Minibinder edits against a Burkholderia integrase

This site on a Burkholderia integrase posed the problem of matching two kinds of surface with one small protein. A helical stretch of the target presented alanine, valine, leucine and threonine, while the neighbouring strands and loops set arginines close to acidic residues. A binder had to cover the nonpolar part and also find a workable arrangement among the mixed charges. All structures and binding effects described here came from computation, and none from measurement.

The target, possibly a single domain of the integrase, had the sequence: MLIREQGRLIKVLRVEPPKAPPSRGRRREHVLGTFRSDEPIPPHLLDALTRDERKALARWLAVYRESQARVDARTTLAVAPALLESLVSALEVAADTLSAAEADHLWAQLQAIARTLKRAGHPRPRAARRPPAPPPGQQDFFGECDELVQLAEQ

The starting design was a 92-residue helical minibinder: SARVARAIIDQIASSSPEFVESALAEAREQLPISPKKFETLKGLVQRIRDAESEAEKDRLEEEFMSAFSEKFINRLGILVVQIRQADRRARQ

Structure prediction before any mutation:
Amino acid sequence: MLIREQGRLIKVLRVEPPKAPPSRGRRREHVLGTFRSDEPIPPHLLDALTRDERKALARWLAVYRESQARVDARTTLAVAPALLESLVSALEVAADTLSAAEADHLWAQLQAIARTLKRAGHPRPRAARRPPAPPPGQQDFFGECDELVQLAEQ
Amino acid sequence: SARVARAIIDQIASSSPEFVESALAEAREQLPISPKKFETLKGLVQRIRDAESEAEKDRLEEEFMSAFSEKFINRLGILVVQIRQADRRARQ
Repeated sequence: MLIREQGRLIKVLRVEPPKAPPSRGRRREHVLGTFRSDEPIPPHLLDALTRDERKALARWLAVYRESQARVDARTTLAVAPALLESLVSALEVAADTLSAAEADHLWAQLQAIARTLKRAGHPRPRAARRPPAPPPGQQDFFGECDELVQLAEQ
Repeated sequence: SARVARAIIDQIASSSPEFVESALAEAREQLPISPKKFETLKGLVQRIRDAESEAEKDRLEEEFMSAFSEKFINRLGILVVQIRQADRRARQ
């Protein structure tokens, strides 16, 4: 069984060995079915496959779909800064047009973005990475240093 | 930006002719592009689809960034994401 892909279109073929001397066996590929990678495997294709062929196709397709999902994810991440800049500009001009529910939803998504970045090893930058201004003449305030350390851990 | 340009190239290279035609149609309709620049875009898209190596894609990335502004590339990238997302939603 051969699996060919072009443009997220999947073609499944069966190869048969040549029955005769070399000149007669040139093309022994039979197309069993064609389907889009984002569609379920067609039932008529499954019916034409052996049990082992069904398992092989399912494994191949799972790997392929994961690869395509990564391409899609990388595209979204590539444009995310531009999308976020556009959102900030829109809020600066027209945030008063948002309902409370819409604003709550935006806040929920921002929190999810922050959690997901942190989980992926990209922690929130410290509050502007500015070291806290040293208190005037209070170098012995380790209680305040504890507070500063807690801020620095955010 | 080079990251966005490369992401667009990868999307075009891995997509059906149907998706690519939709992306071109939406780009013509929604983006500020002259007819001459649109023909340049169509030519690049076809060469991307025909590319067989990473070296060819590297050259196409440089050419893409040379022919179009960063602002246009970013807007096209957003449009490509939107079209892909609409396709996923239709299947859920």

In the starting model, binder helix 1 lay along target Thr75, Ala78 and Val79, with its Gln11 hydrogen bonded to target Asp72 and Thr75. Helix 5 covered target Val79, Ala82 and Leu83 and extended arginines toward Asp72 and Asp38. The loop after helix 1 reached target Gly7. A script chose the edits, and each variant was built on the running best and compared with it.

R84M was predicted to improve binding. Arg84, on binder helix 5, had formed a salt bridge with target Asp72 but also sat near the like charge of target Arg8. Methionine gave up the bridge, kept packing on Asp72 and added packing on Thr75. Relief from repulsion and the new nonpolar contact plausibly outweighed the lost ion pair, even though binder Val4 and Gln11 lost packing. This variant became the running best.

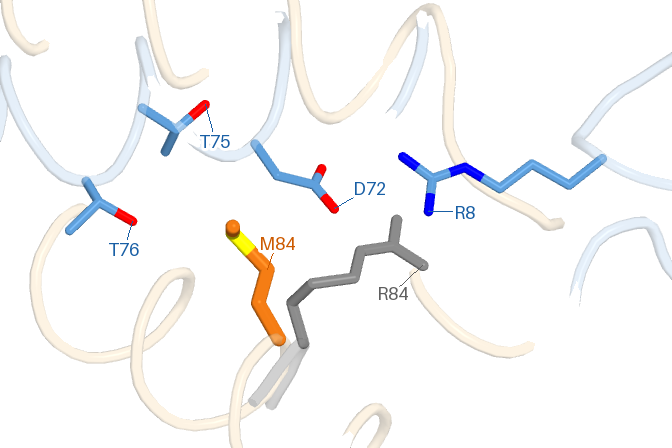
R84M is shown with target Arg8, Asp72, Thr75 and Thr76, with the old side chain gray, the new one orange and the target's residues blue. In every panel, a dashed line is a polar contact in that particular model; the description keeps to bonds found in a majority of the models.

Q11M + I78L was predicted to bind far worse, and the model could not place the binder reliably. Gln11 on helix 1 had hydrogen bonded to target Asp72 and Thr75, which methionine could not do in the same way. Ile78 on helix 5 had rested on target Val79, Ala82 and Leu83, and leucine offered a differently branched shape. Either edit could have been responsible, and neither was kept.

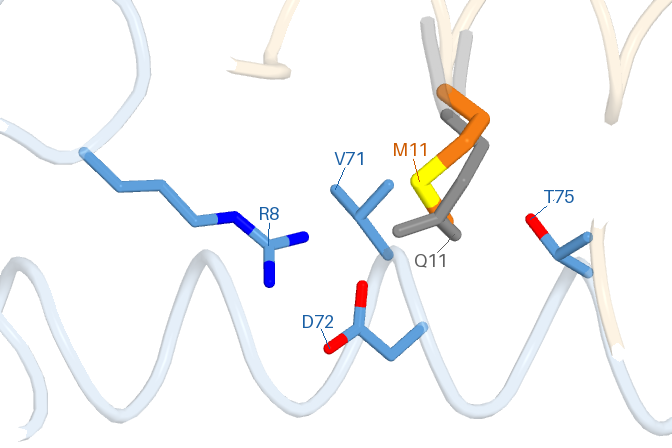
Q11M is shown with target Arg8, Val71, Asp72 and Thr75.

With S15N + S16F, predicted affinity rose. Both positions lay in the binder loop after helix 1. Ser15 had only grazed target Gly7 and Arg8, whereas Asn15 packed on Arg8. Ser16 had made a backbone hydrogen bond with Gly7, and Phe16 traded this for packing across target Arg8, Leu9, Arg36 and Asp38. An aromatic ring can lie against both leucine and the long side chain of arginine, which may explain the gain, although neither edit was isolated. Binder Val4 and Gln11 also recovered some packing. Both edits entered the running best.

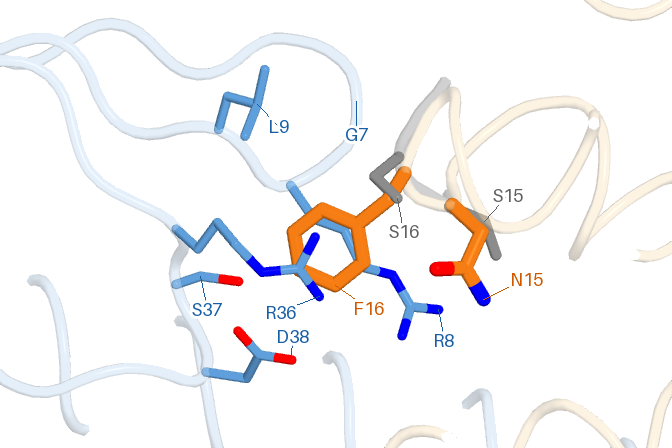
S16F and S15N are shown with target Gly7, Arg8, Leu9, Arg36, Ser37 and Asp38.

I78K left predicted binding about the same. Like isoleucine, the lysine packed on target Val79, Ala82 and Leu83, presumably through its hydrocarbon stem, and it added a hydrogen bond to target Ser86. Meanwhile binder Val4 lost its contact with Val79, and binder Asn74 its contact with Ala82. The position evidently tolerated a long side chain with a charged tip, but the running best retained Ile78.

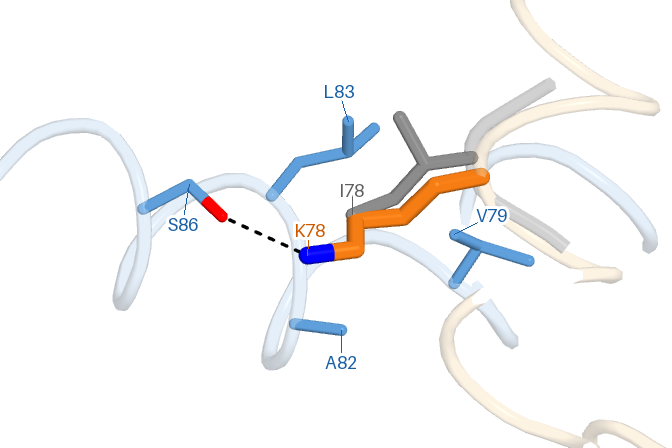
I78K is shown with target Val79, Ala82, Leu83 and Ser86.

The predicted effect of N74D + D87E was positive. Both edits were on binder helix 5. Asp74 packed on target Ala82 just as asparagine had, and position 87 made no consistent contact with the target before or after. The contacts did not explain the gain. The pair was carried forward, giving a running best with R84M + S15N + S16F + N74D + D87E.

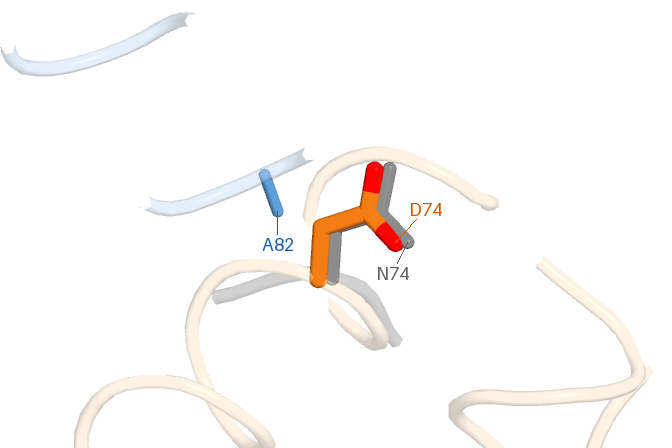
N74D is shown with target Ala82.

N15R + R91D was expected to reduce affinity. In the binder loop, Arg15 kept the packing on target Arg8 and gained a salt bridge with Asp72, but put a positive charge beside Arg8. On helix 5, Arg91 had bridged to target Asp38 and Glu39 despite the nearby Arg36. Asp91 made no lasting contact, as might be expected of an acid facing other acids. Helix 1 contacts also shifted, with binder Arg3 and Ala7 losing their packing. The cost could have arisen at either position, and the variant was dropped.

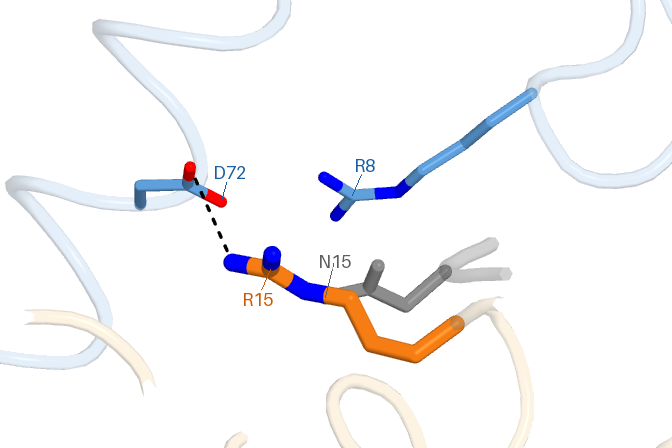
N15R is shown with target Arg8 and Asp72.

I78V + V81D was predicted to impair binding severely and yielded no dependable model of the complex. On binder helix 5, Ile78 had covered target Ala82 and Leu83, and Val81 had covered Val79. One edit shortened a nonpolar side chain, and the other put a carboxylate where it would face a valine. Burying a charge without a partner is costly and was a plausible cause, though the two edits were not separated. Neither was retained.

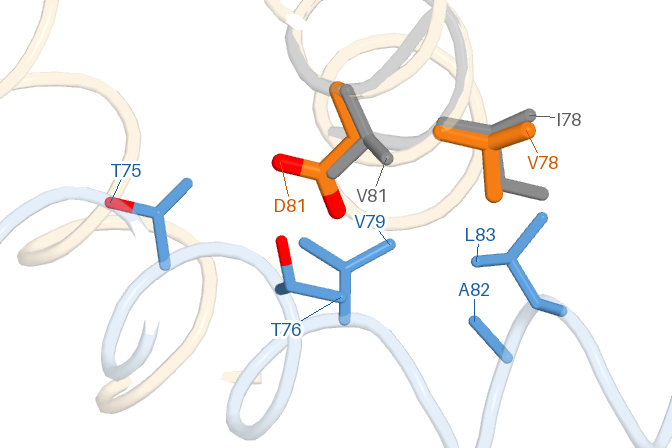
V81D and I78V are shown with target Thr75, Thr76, Val79, Ala82 and Leu83, with the variant laid onto the earlier design's pose.

Predicted affinity fell with Q11K + N15S. Lys11 replaced the glutamine's hydrogen bonds and Thr75 packing with a salt bridge to target Asp72, close to the like charge of target Arg8. Ser15 hardly reached Arg8, where asparagine had packed. Binder Phe16 also lost contact with target Leu9, and Arg91 lost its bridge to Glu39. As with Arg84 and Arg15, pairing with Asp72 brought a cation near Arg8, which may have offset the attraction. The running best was unchanged.

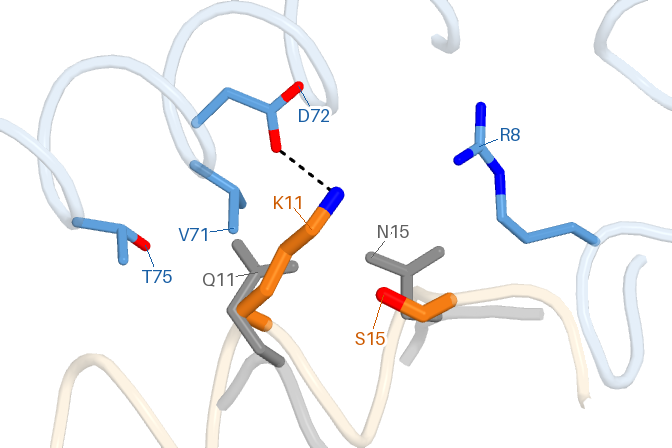
Q11K and N15S are shown with target Arg8, Val71, Asp72 and Thr75.

For F16I + R91I, the predicted effect was strongly negative. Ile16 packed on target Gly7 and made the backbone hydrogen bond seen with serine, but left the surface that Phe16 had covered. Ile91 packed on target Arg36 and Asp38 without arginine's salt bridges. Binder Glu18 also lost its bridge to Arg36, and new polar contacts from binder Asn15 and Arg88 apparently did not compensate. Hydrophobicity alone seemed insufficient here, and the pair was discarded.

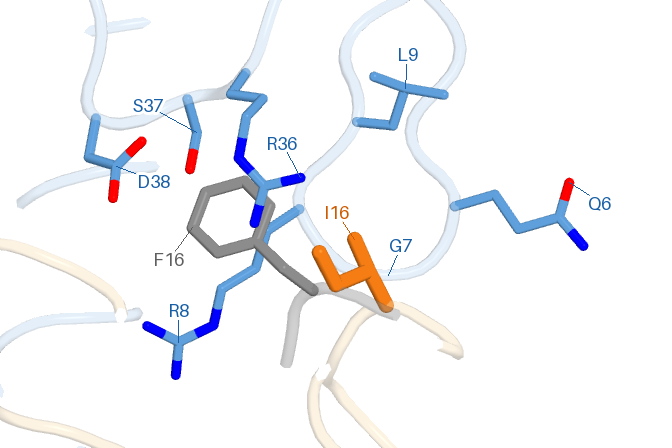
F16I is shown with target Gln6, Gly7, Arg8, Leu9, Arg36, Ser37 and Asp38.

R49H was predicted to bind worse. Arg49, on binder helix 3, had merely brushed target Gly7, whereas histidine packed on target Arg8 and hydrogen bonded to it. Binder Arg88 gained a bridge to Asp72, but Asn15 lost its packing on Arg8, Phe16 its packing on Asp38, and Arg91 its bridge to Glu39. The histidine may have competed with the binder loop for Arg8, disturbing more useful contacts than it supplied. Arg49 stayed.

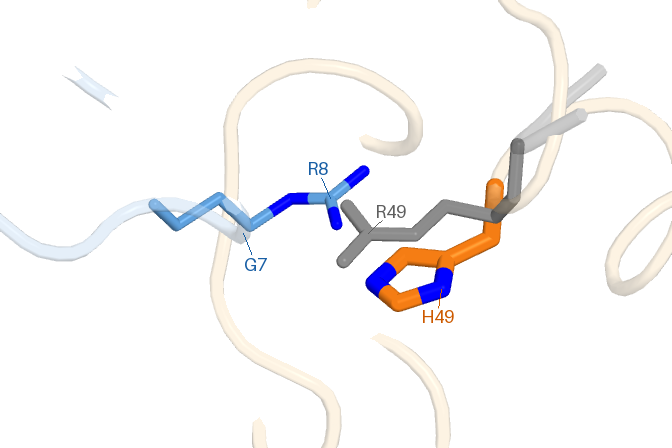
R49H is shown with target Gly7 and Arg8.

G77S was expected to reduce affinity sharply, and no trustworthy binding pose emerged. Gly77 on binder helix 5 had made only slight contact with target Val79. Since this was a single edit, the likeliest reading was that even serine's small side chain lacked room, either against the target or within the binder. The glycine was retained.

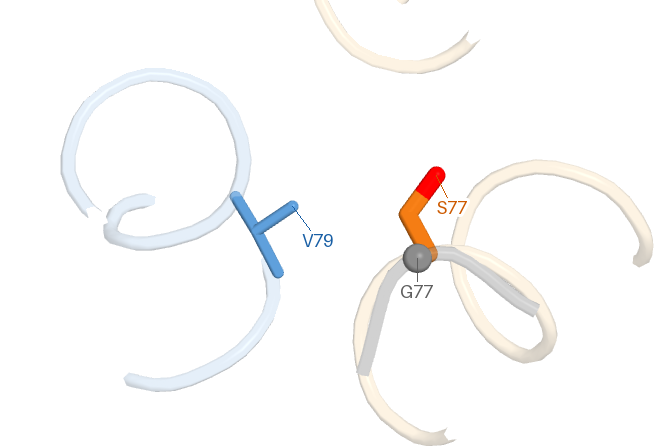
G77S is shown with target Val79, with the variant laid onto the earlier design's pose.

Predicted affinity fell steeply with E18Q + I78D, which also left the binder's placement uncertain. Glu18 on binder helix 2 had formed a salt bridge with target Arg36, and glutamine removed the charge needed for it. Asp78 put a short, charged side chain where isoleucine had met target Ala82 and Leu83. Unlike lysine, aspartate has little hydrocarbon to lay on such a surface. Both edits could have contributed, and both were dropped.

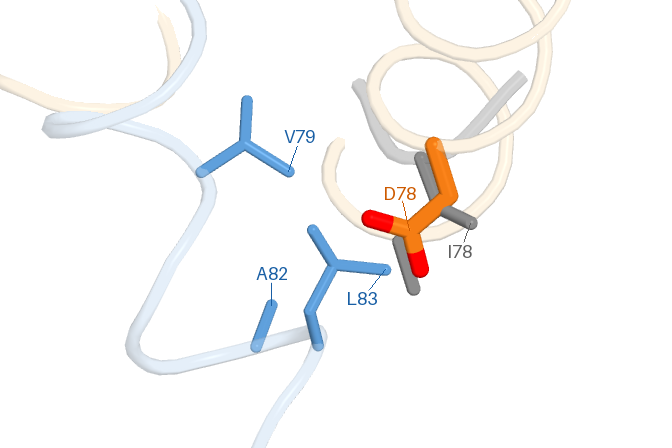
I78D is shown with target Val79, Ala82 and Leu83, with the variant laid onto the earlier design's pose.

F16Q + R91I was predicted to impair binding. Gln16 turned toward the target backbone, hydrogen bonding to Gln6 and Gly7 and leaving the phenylalanine's packing behind. Ile91 touched target Arg36, Asp38 and Glu39 but could form no salt bridges. Binder Glu87 and Arg88 gained bridges to Arg36 and Asp72 respectively, while Asn15 lost its packing and Glu18 its bridge. The decline was smaller than with F16I + R91I, suggesting that glutamine's hydrogen bonds made it a more tolerable substitute than isoleucine. The variant was not kept.

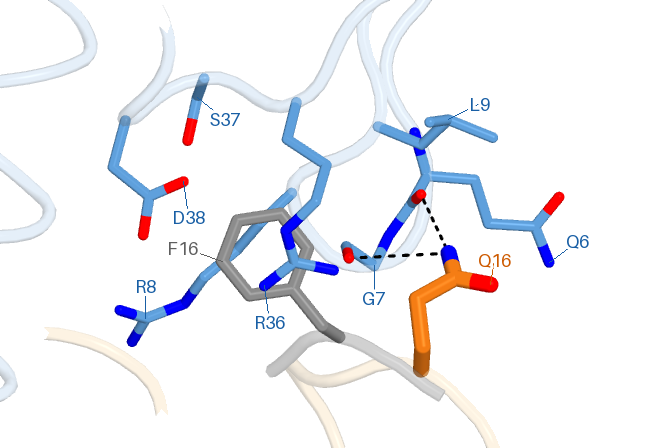
F16Q is shown with target Gln6, Gly7, Arg8, Leu9, Arg36, Ser37 and Asp38.

A7K + E18D was predicted to bind much worse. Ala7 on binder helix 1 had packed on target Thr75. Lysine extended that packing to target Arg74 and Ala78, but brought its charge close to Arg74. The shorter Asp18 preserved the salt bridge with target Arg36. Repulsion or crowding at position 7 was therefore the more evident explanation, although a cost from Asp18 could not be excluded. The running best stood.

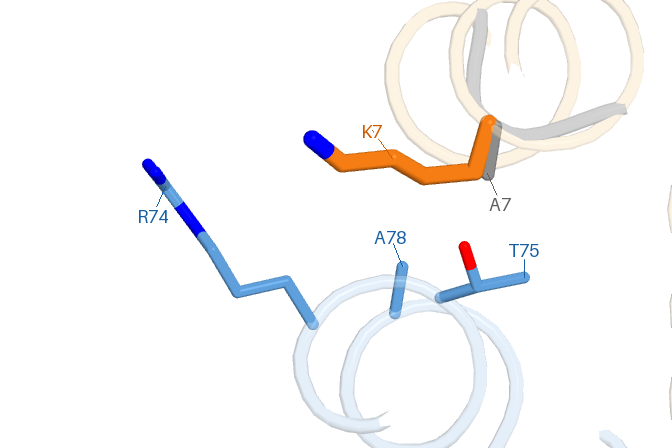
A7K is shown with target Arg74, Thr75 and Ala78, with the old binder laid onto the new pose.

The predicted effect of F16Q + I78E was negative. Gln16 again exchanged the ring's broad packing for contacts with target Gln6 and Gly7. Glu78 still packed on target Ala82 and Leu83 and, like lysine, hydrogen bonded to Ser86, while binder Arg91 lost its bridge to Glu39. Since position 78 kept its packing, the loss of Phe16 was the likelier cause, though this remained an inference. Neither edit was adopted.

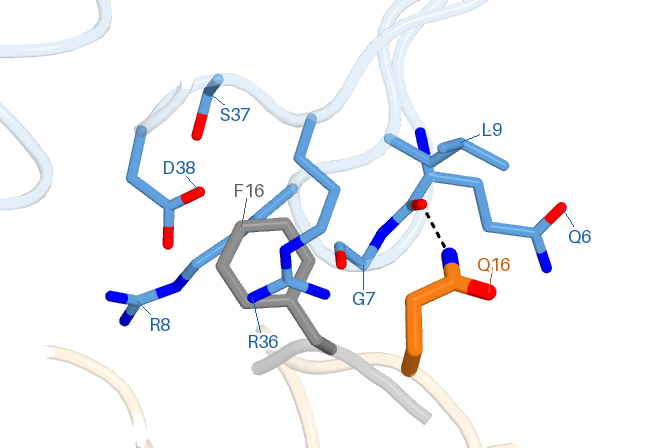
F16Q is shown with target Gln6, Gly7, Arg8, Leu9, Arg36, Ser37 and Asp38.

The best design overall carried S15N + S16F + N74D + R84M + D87E. It was predicted to bind far better than the starting design, with a confidently modelled interface.

Its sequence was: SARVARAIIDQIASNFPEFVESALAEAREQLPISPKKFETLKGLVQRIRDAESEAEKDRLEEEFMSAFSEKFIDRLGILVVQIMQAERRARQ

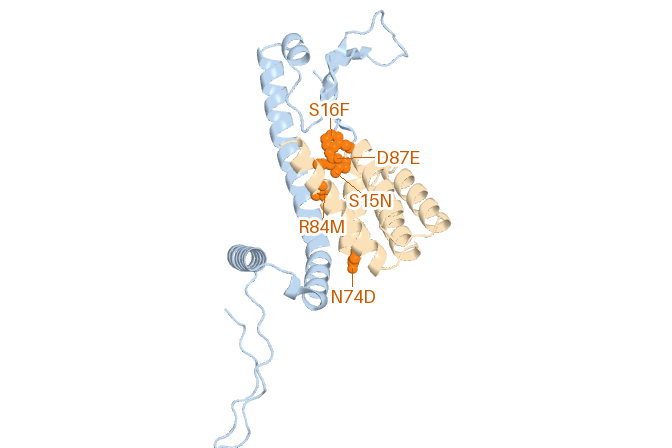
The whole final complex is shown with the target pale blue, the binder pale orange and the side chains that differ from the start as orange spheres.

Along the target's helical stretch, the predictions favored close, largely nonpolar packing: a small binder Ala7 against Thr75, Gly77 and Val81 by Val79, and Met84 against Asp72 and Thr75. Binder position 78 needed, by inference, enough hydrocarbon to cover Ala82 and Leu83, with isoleucine and lysine faring alike. Neutral Gln11 supplied hydrogen bonds to target Asp72 and Thr75. Binder Asp74 and Glu87 were favored as a pair for no evident structural reason.

On the charged side, the predictions favored binder Asn15 against target Arg8, an aromatic Phe16 across Arg8, Leu9, Arg36 and Asp38, an acid at position 18 facing Arg36, and Arg91 facing Asp38 and Glu39, though these preferences rested on paired edits. They argued against new positive charges near target Arg8 or Arg74, even where a bridge to Asp72 was available. They also disfavored histidine at binder position 49, serine in place of Gly77 and, less certainly, aspartate against the target's nonpolar patch.